# Substitutions in a minibinder against a putative pterin-4-alpha-carbinolamine dehydratase

The target was a bacterial protein, a putative pterin-4-alpha-carbinolamine dehydratase, and the sequence used may cover only one domain of it.

Target sequence: MKLEEQTCSTNIGATPLSGRQVDGLLAQVTGWFLSGREIRREFRLKDFRQAMELVNAVASLADEQGHHPDVHISYNRVTLVLTTHAIEGLSMNDFILAARINLLPNIVMTGKAA

Starting 63-residue minibinder: SDREEEYEDLGGFNLRVRFDRDDNVRSIRIRPVDDRSRRRSAFSFTFRHDGREYRIYPFRRRR

Co-folded model of the target and the binder:
Amino acid sequence: MKLEEQTCSTNIGATPLSGRQVDGLLAQVTGWFLSGREIRREFRLKDFRQAMELVNAVASLADEQGHHPDVHISYNRVTLVLTTHAIEGLSMNDFILAARINLLPNIVMTGKAA
Amino acid sequence: SDREEEYEDLGGFNLRVRFDRDDNVRSIRIRPVDDRSRRRSAFSFTFRHDGREYRIYPFRRRR
């Protein structure tokens, strides 16, 4: 079952995903990279308005999934940071949300030009 | 050096906004208070950038 078809759950394990698990999952979420106990993706939008539109789309998706990224906005740049604070590391939820974020129209439309 | 505004636990989120010298938004950081955040109040953050008004709408958790 593809990551983007899964749903974030409150029933996560007590232990963060292992390095091997992370490597395998990271390969499934294009554009996301590992940084310590987090995965991150940076987006460069056309302008600030487009950056805000992406942020609000991510917010709506995060609410639906019950899992939320840290969001950093710098002018036309957006950085999304996913981690699971309760276990001080990465969980399946981080990768599920990353995969779903990758499918947002705002991102897919931008990616079509690349 | 630049102006900064911070809001804690607004609708279950912490918000930090930094402005440049022209009162444009330089950066925004939004972080959930915790993994089990529960929405306590609606939150909408309004700010200006390049003479335009923008809003970040609160994340709302359904019960």

The site on the target combined a strand running from D70 to S74, the flanking loop residues H68 and Y75, and a helical face carrying F48, M52, N56 and D63. The starting binder paired its strand 3 with that target strand and laid strands 4 and 5 against the helical face.

All structures and binding effects here came from computation, not measurement. Each mutant was made from, and compared with, the best design so far, called the incumbent.

## 1. V25I/H49W

Binder V25 in strand 3 and H49 in strand 4 both rested on target F48, and H49 also touched target Y75. The predicted effect was negative. No reliable pose emerged, so crowding of target F48 by two larger side chains was only a possible explanation.

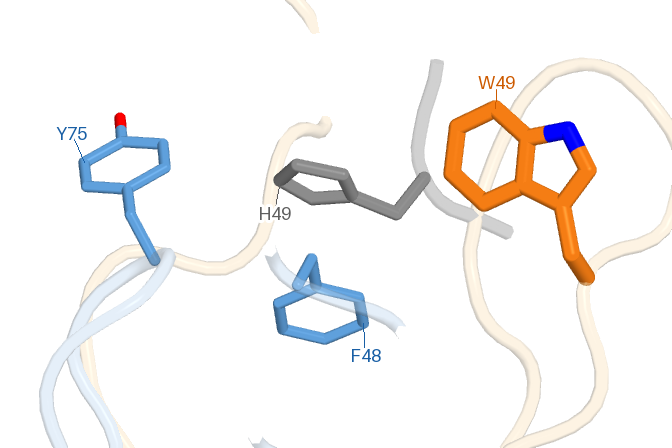
H49W laid onto the earlier design's pose, with the old side chain gray, the new one orange, and target F48 and Y75 blue. Here and below, any dashes link polar atoms that lie close in one sampled model; the text goes by what most predictions agree on, which may be fewer bonds.

## 2. R26I/H49N

Binder R26 in strand 3 lay against target Y75, while H49 reached target F48 and Y75. The mutant came out about level in the prediction and was not kept. I26 contacted target Y75 and formed a backbone hydrogen bond with it, while N49 retained only target F48. Binder S27 gained target S74 and V25 lost target F48, so gains and losses may have cancelled.

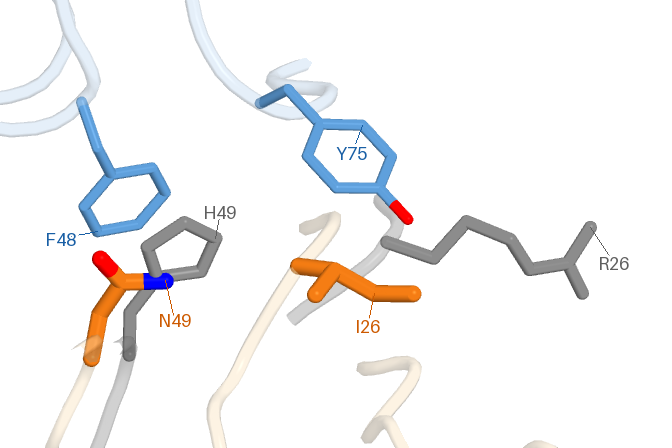
R26I/H49N beside target F48 and Y75.

## 3. I28V/F47Y

Binder I28 in strand 3 touched target M52 and I73 and paired with the I73 backbone. F47 in strand 4 sat against target F48 and M52. This mutant came out far behind in the prediction and could not be placed confidently. Removing a methyl group or adding a hydroxyl could each have disturbed this hydrophobic patch.

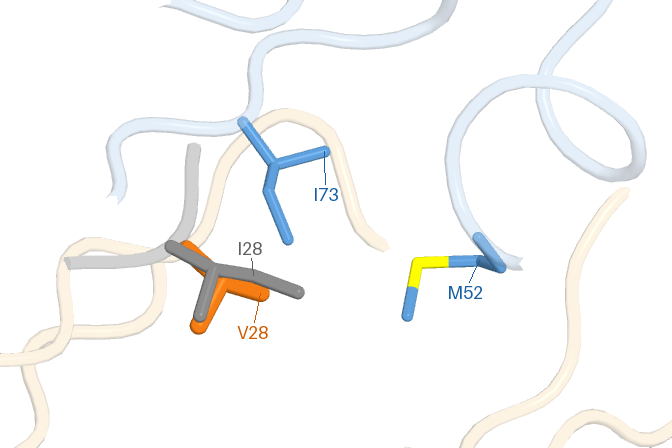
I28V with target M52 and I73.

## 4. D35F/F59Y

Binder loop residue D35 touched target H85 and hydrogen-bonded to the backbone of H85 and A86, while F59 in strand 5 only grazed target D63. The predicted effect was neutral, and the incumbent stayed. Both new rings settled against target H68, perhaps compensating for the lost hydrogen bonds.

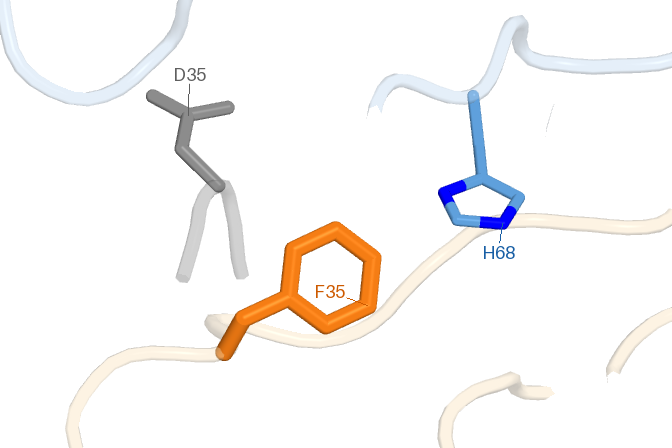
D35F near target H68, with the old binder laid onto the new pose.

## 5. D35T/H49Y

These substitutions replaced the binder aspartate that bonded to target H85 and A86, and the histidine that met target F48 and Y75. The pair came out behind in the prediction, with an uncertain pose. Threonine may have given up hydrogen bonds without offering a ring in exchange, or tyrosine may have been too bulky.

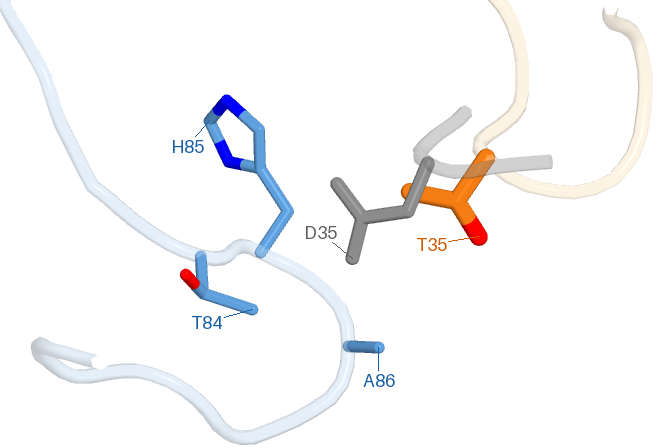
D35T alongside target T84, H85 and A86.

## 6. V25I/I28V

Both substitutions fell in binder strand 3, where V25 touched target F48 and I28 touched target M52 and I73. Their predicted effect was negative, and no dependable contacts could be assigned. Each had now appeared in two losing mutants, suggesting sensitivity to side-chain size, though neither had been tested alone.

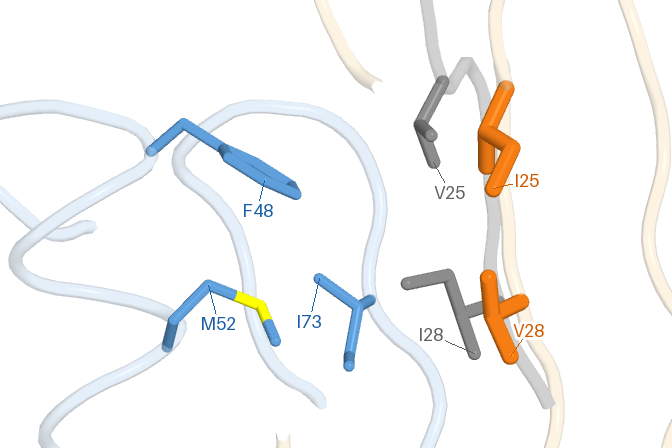
V25I/I28V with target F48, M52 and I73.

## 7. I56L/P58A

In binder strand 5, I56 leaned on target M52 and P58 brushed target D63. The mutant came out ahead in the prediction and became the incumbent. L56 kept target M52, A58 made no lasting contact, and binder Y57 now rested against target N56. Proline lacks a backbone NH and often distorts strands, so its removal may have helped, as may leucine's different branching.

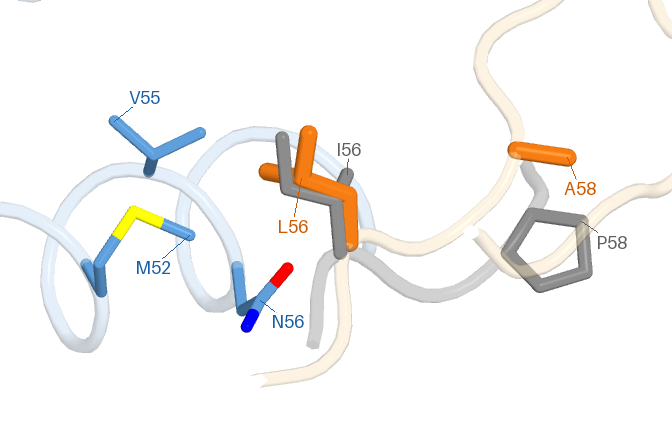
I56L/P58A near target M52, V55 and N56.

## 8. F13R/R26M

Binder F13 in strand 2 contacted target H68, and R26 lay against target Y75, their backbones hydrogen-bonded. The predicted effect was strongly negative, leaving no trustworthy pose. Because position 26 had accepted isoleucine in mutant 2, exchanging the ring at 13 for a flexible, charged side chain seemed the likelier cause.

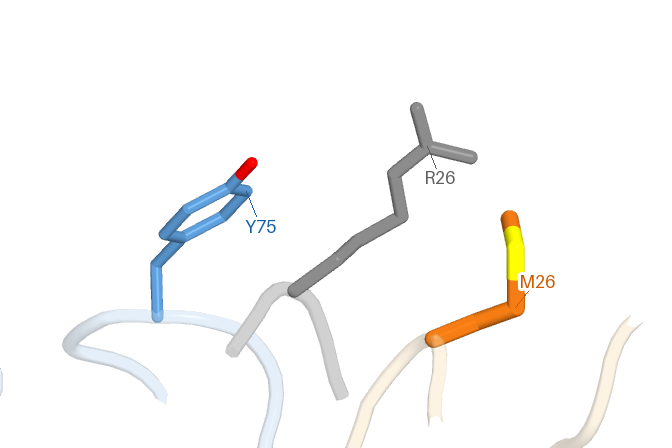
R26M beside target Y75, with the mutant laid onto the earlier design's pose.

## 9. H49Y/Y54Q

Binder H49 touched target F48 and Y75, while Y54 in strand 5 spanned target F48, R49 and M52. In the prediction this pair fell far behind, and its placement was unresolved. Glutamine probably could not cover the helix as the broad ring had, although H49Y had also featured in an earlier loss.

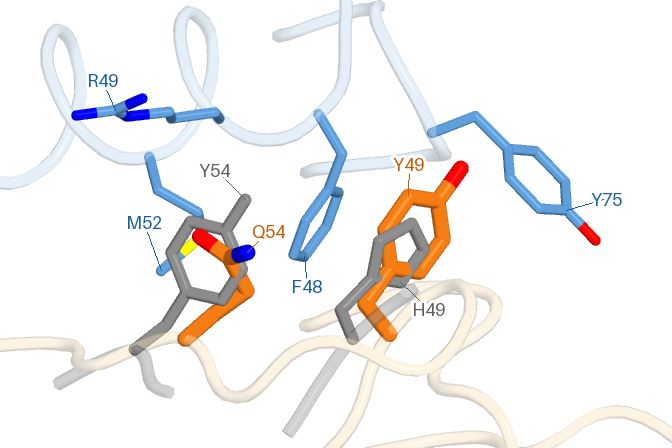
H49Y/Y54Q with target F48, R49, M52 and Y75.

## 10. F47V/H49Q

In binder strand 4, F47 contacted target F48 and M52, and H49 contacted target F48 and Y75. The predicted effect was positive, and both substitutions were carried forward. V47 and Q49 each touched only target F48. Binder L56 gained target V55, while I30 lost its packing against target V71. Less bulk on strand 4 may have let strand 5 fit the helix better.

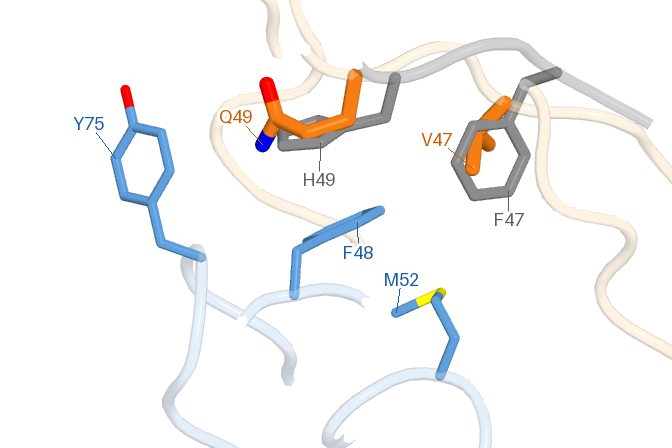
F47V/H49Q near target F48, M52 and Y75.

## 11. Y57V/R60L

In strand 5, binder Y57 hydrogen-bonded through its backbone to target N56, and R60 made marginal contact with target D63. The mutant came out behind in the prediction. V57 kept the bond and also packed against target N56, while L60 remained at the fringe of target D63. The contacts did not explain the loss.

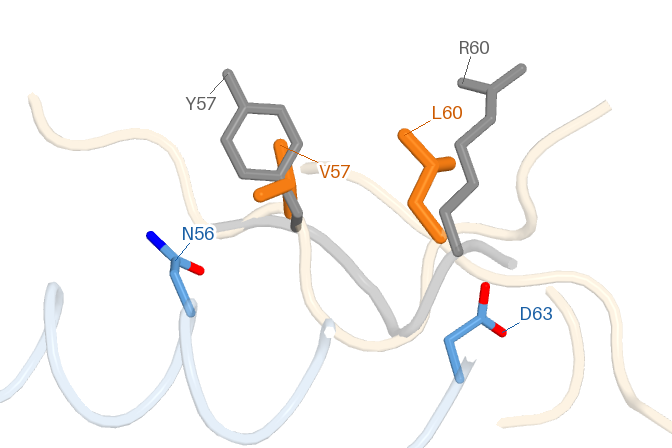
Y57V/R60L with target N56 and D63.

## 12. L56F/R60H

Binder L56 sat on target M52 and V55, while R60 skimmed target D63. A large negative effect was predicted. Yet F56 kept both partners and added target A59, H60 still skimmed target D63, and binder S27 gained target S74. The contacts offered no explanation, though the larger ring may have strained the fit against the helix.

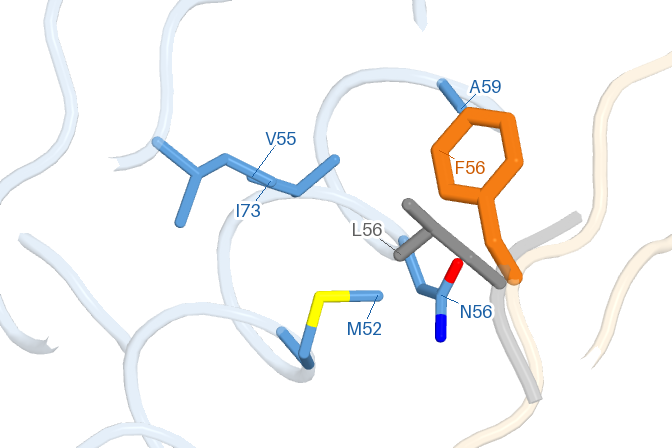
L56F among target M52, V55, N56, A59 and I73.

## 13. R31I/F59L

Binder R31 in strand 3 lay against target D70 and formed a salt bridge with it, and F59 by now touched target A59 and H68. The prediction put this mutant far behind, without a credible pose. Isoleucine could not pair with a carboxylate and leucine offered histidine no aromatic face, so either substitution might have been responsible.

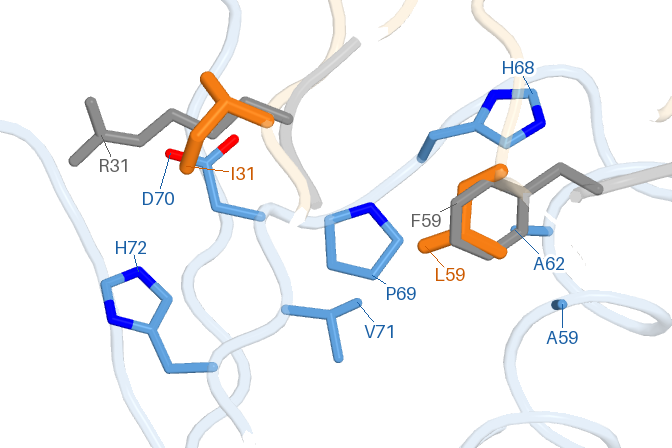
R31I/F59L with target A59, A62, H68, P69, D70, V71 and H72.

## 14. R40D/Y57S

Binder loop residue R40 had no consistent partner on the target, and Y57 bonded through its backbone to target N56. This pair came out ahead in the prediction and was kept. D40 likewise had no steady partner, and S57 preserved the bond, so the contacts left the gain unexplained. Reducing the positive charge of an arginine-rich loop was one possible reason.

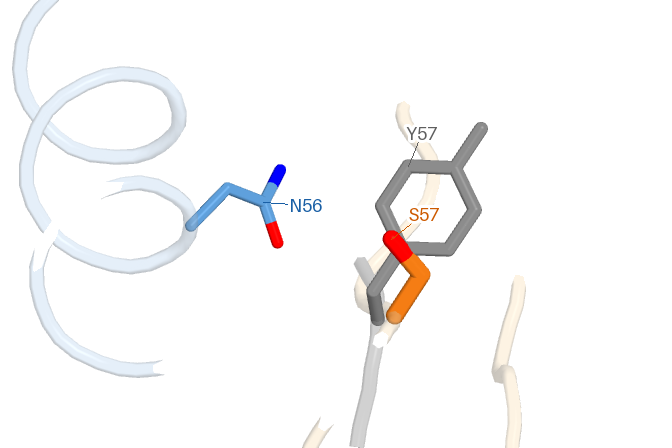
Y57S beside target N56.

## 15. R26V/I28V

Binder R26 and I28 touched target Y75 and I73, respectively, each also pairing with its partner's backbone. The predicted effect was negative by a wide margin, and the pose was unreliable. Every mutant containing I28V had lost, which pointed to a need for isoleucine's extra reach without isolating it.

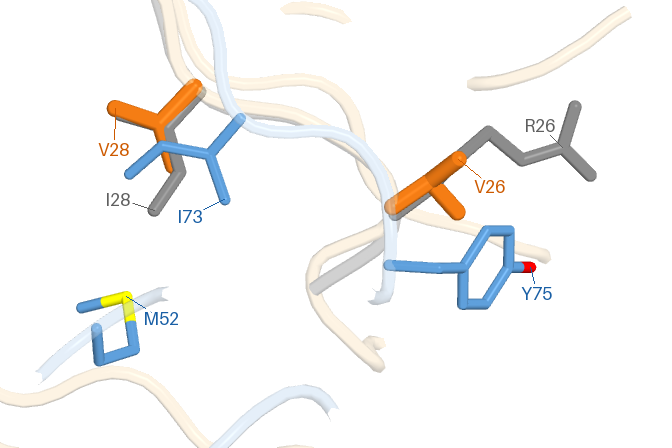
R26V/I28V with target M52, I73 and Y75.

## 16. D9N/R52E

Neither binder D9, in a loop, nor R52, in strand 5, held a steady target contact. The predicted effect was positive, making this mutant the incumbent. The new residues held none either, but binder F59 gained a backbone hydrogen bond to target D63, and binder R63 reached target T10. In the starting design, binder R52 had been near target R49, so reversing its charge may have eased repulsion.

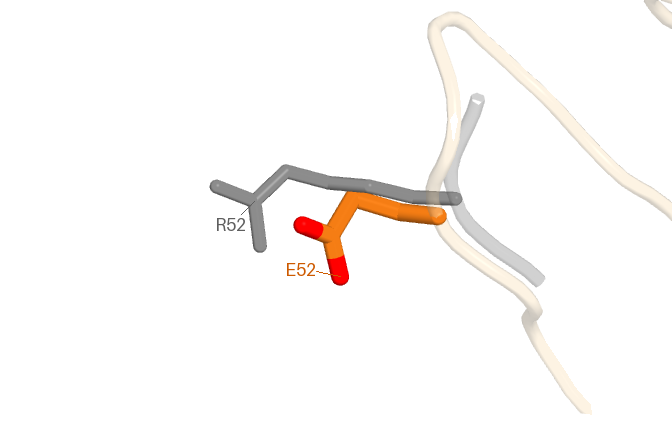
R52E, with no target residue close enough to be drawn.

## 17. P32Q/D35S

Binder P32 in strand 3 rested on target H68. D35 touched target T84 and H85, hydrogen-bonding to H85 and to the backbone of H85 and A86. The mutant came out far behind in the prediction. Q32 kept target H68 and added a hydrogen bond to it, but S35 had no stable contact. Binder F59 lost its packing against target D63 and its backbone bond to target H68, and binder R63 left target T10. Releasing the aspartate's hold may have loosened this end of the interface.

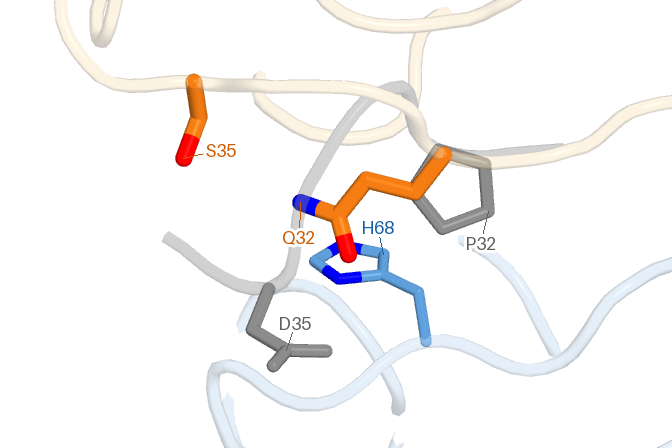
P32Q/D35S near target H68, with the old binder laid onto the new pose.

## The final design and what the predictions favored

Mutant 16 was the best design overall, carrying D9N/R40D/F47V/H49Q/R52E/I56L/Y57S/P58A. It came out far ahead of the start in the prediction, with a confidently modelled interface.

Final sequence: SDREEEYENLGGFNLRVRFDRDDNVRSIRIRPVDDRSRRDSAFSFTVRQDGEEYRLSAFRRRR

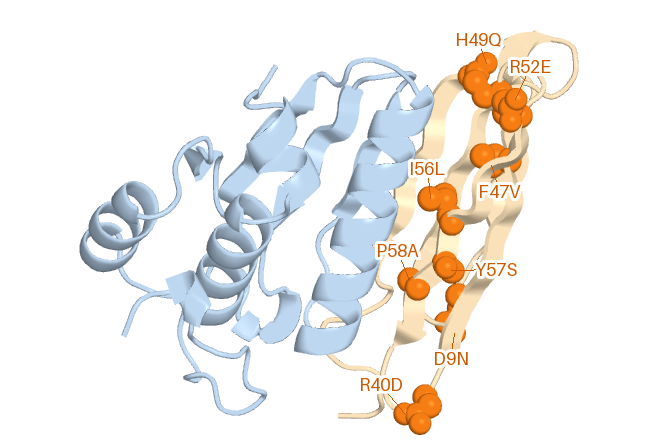
The final complex, with the target pale blue, the binder pale orange, and side chains that differ from the start as orange spheres.

The predictions favored a binder strand paired along the target, with the backbones of R26, I28 and I30 bonded to target Y75, I73 and V71. Because substitutions always came in pairs, the side-chain preferences remained inferences. They pointed to isoleucine at binder 28 against target M52 and I73, arginine at 31 beside target D70, F13 and P32 around target H68, and aspartate at 35 to bond with target H85 and A86.

Along the target helix, the favored binder had an aromatic residue at 54, leucine at 56 over target M52 and V55, and the modestly sized V47 and Q49 beside target F48. Its strand 5 had no proline at 58, kept a ring at 59, and used its backbone to bond with target N56, D63 and H68. Acidic residues at binder 40 and 52 accompanied gains without steady contact.

The predictions argued against larger rings at binder 47 or 49, isoleucine at 25, valine at 28, phenylalanine at 56, and giving up the rings at 13, 54 or 59. Replacing R31 or R60, or putting serine or threonine at 35, also accompanied losses. Extra contacts alone did not ensure stronger predicted binding.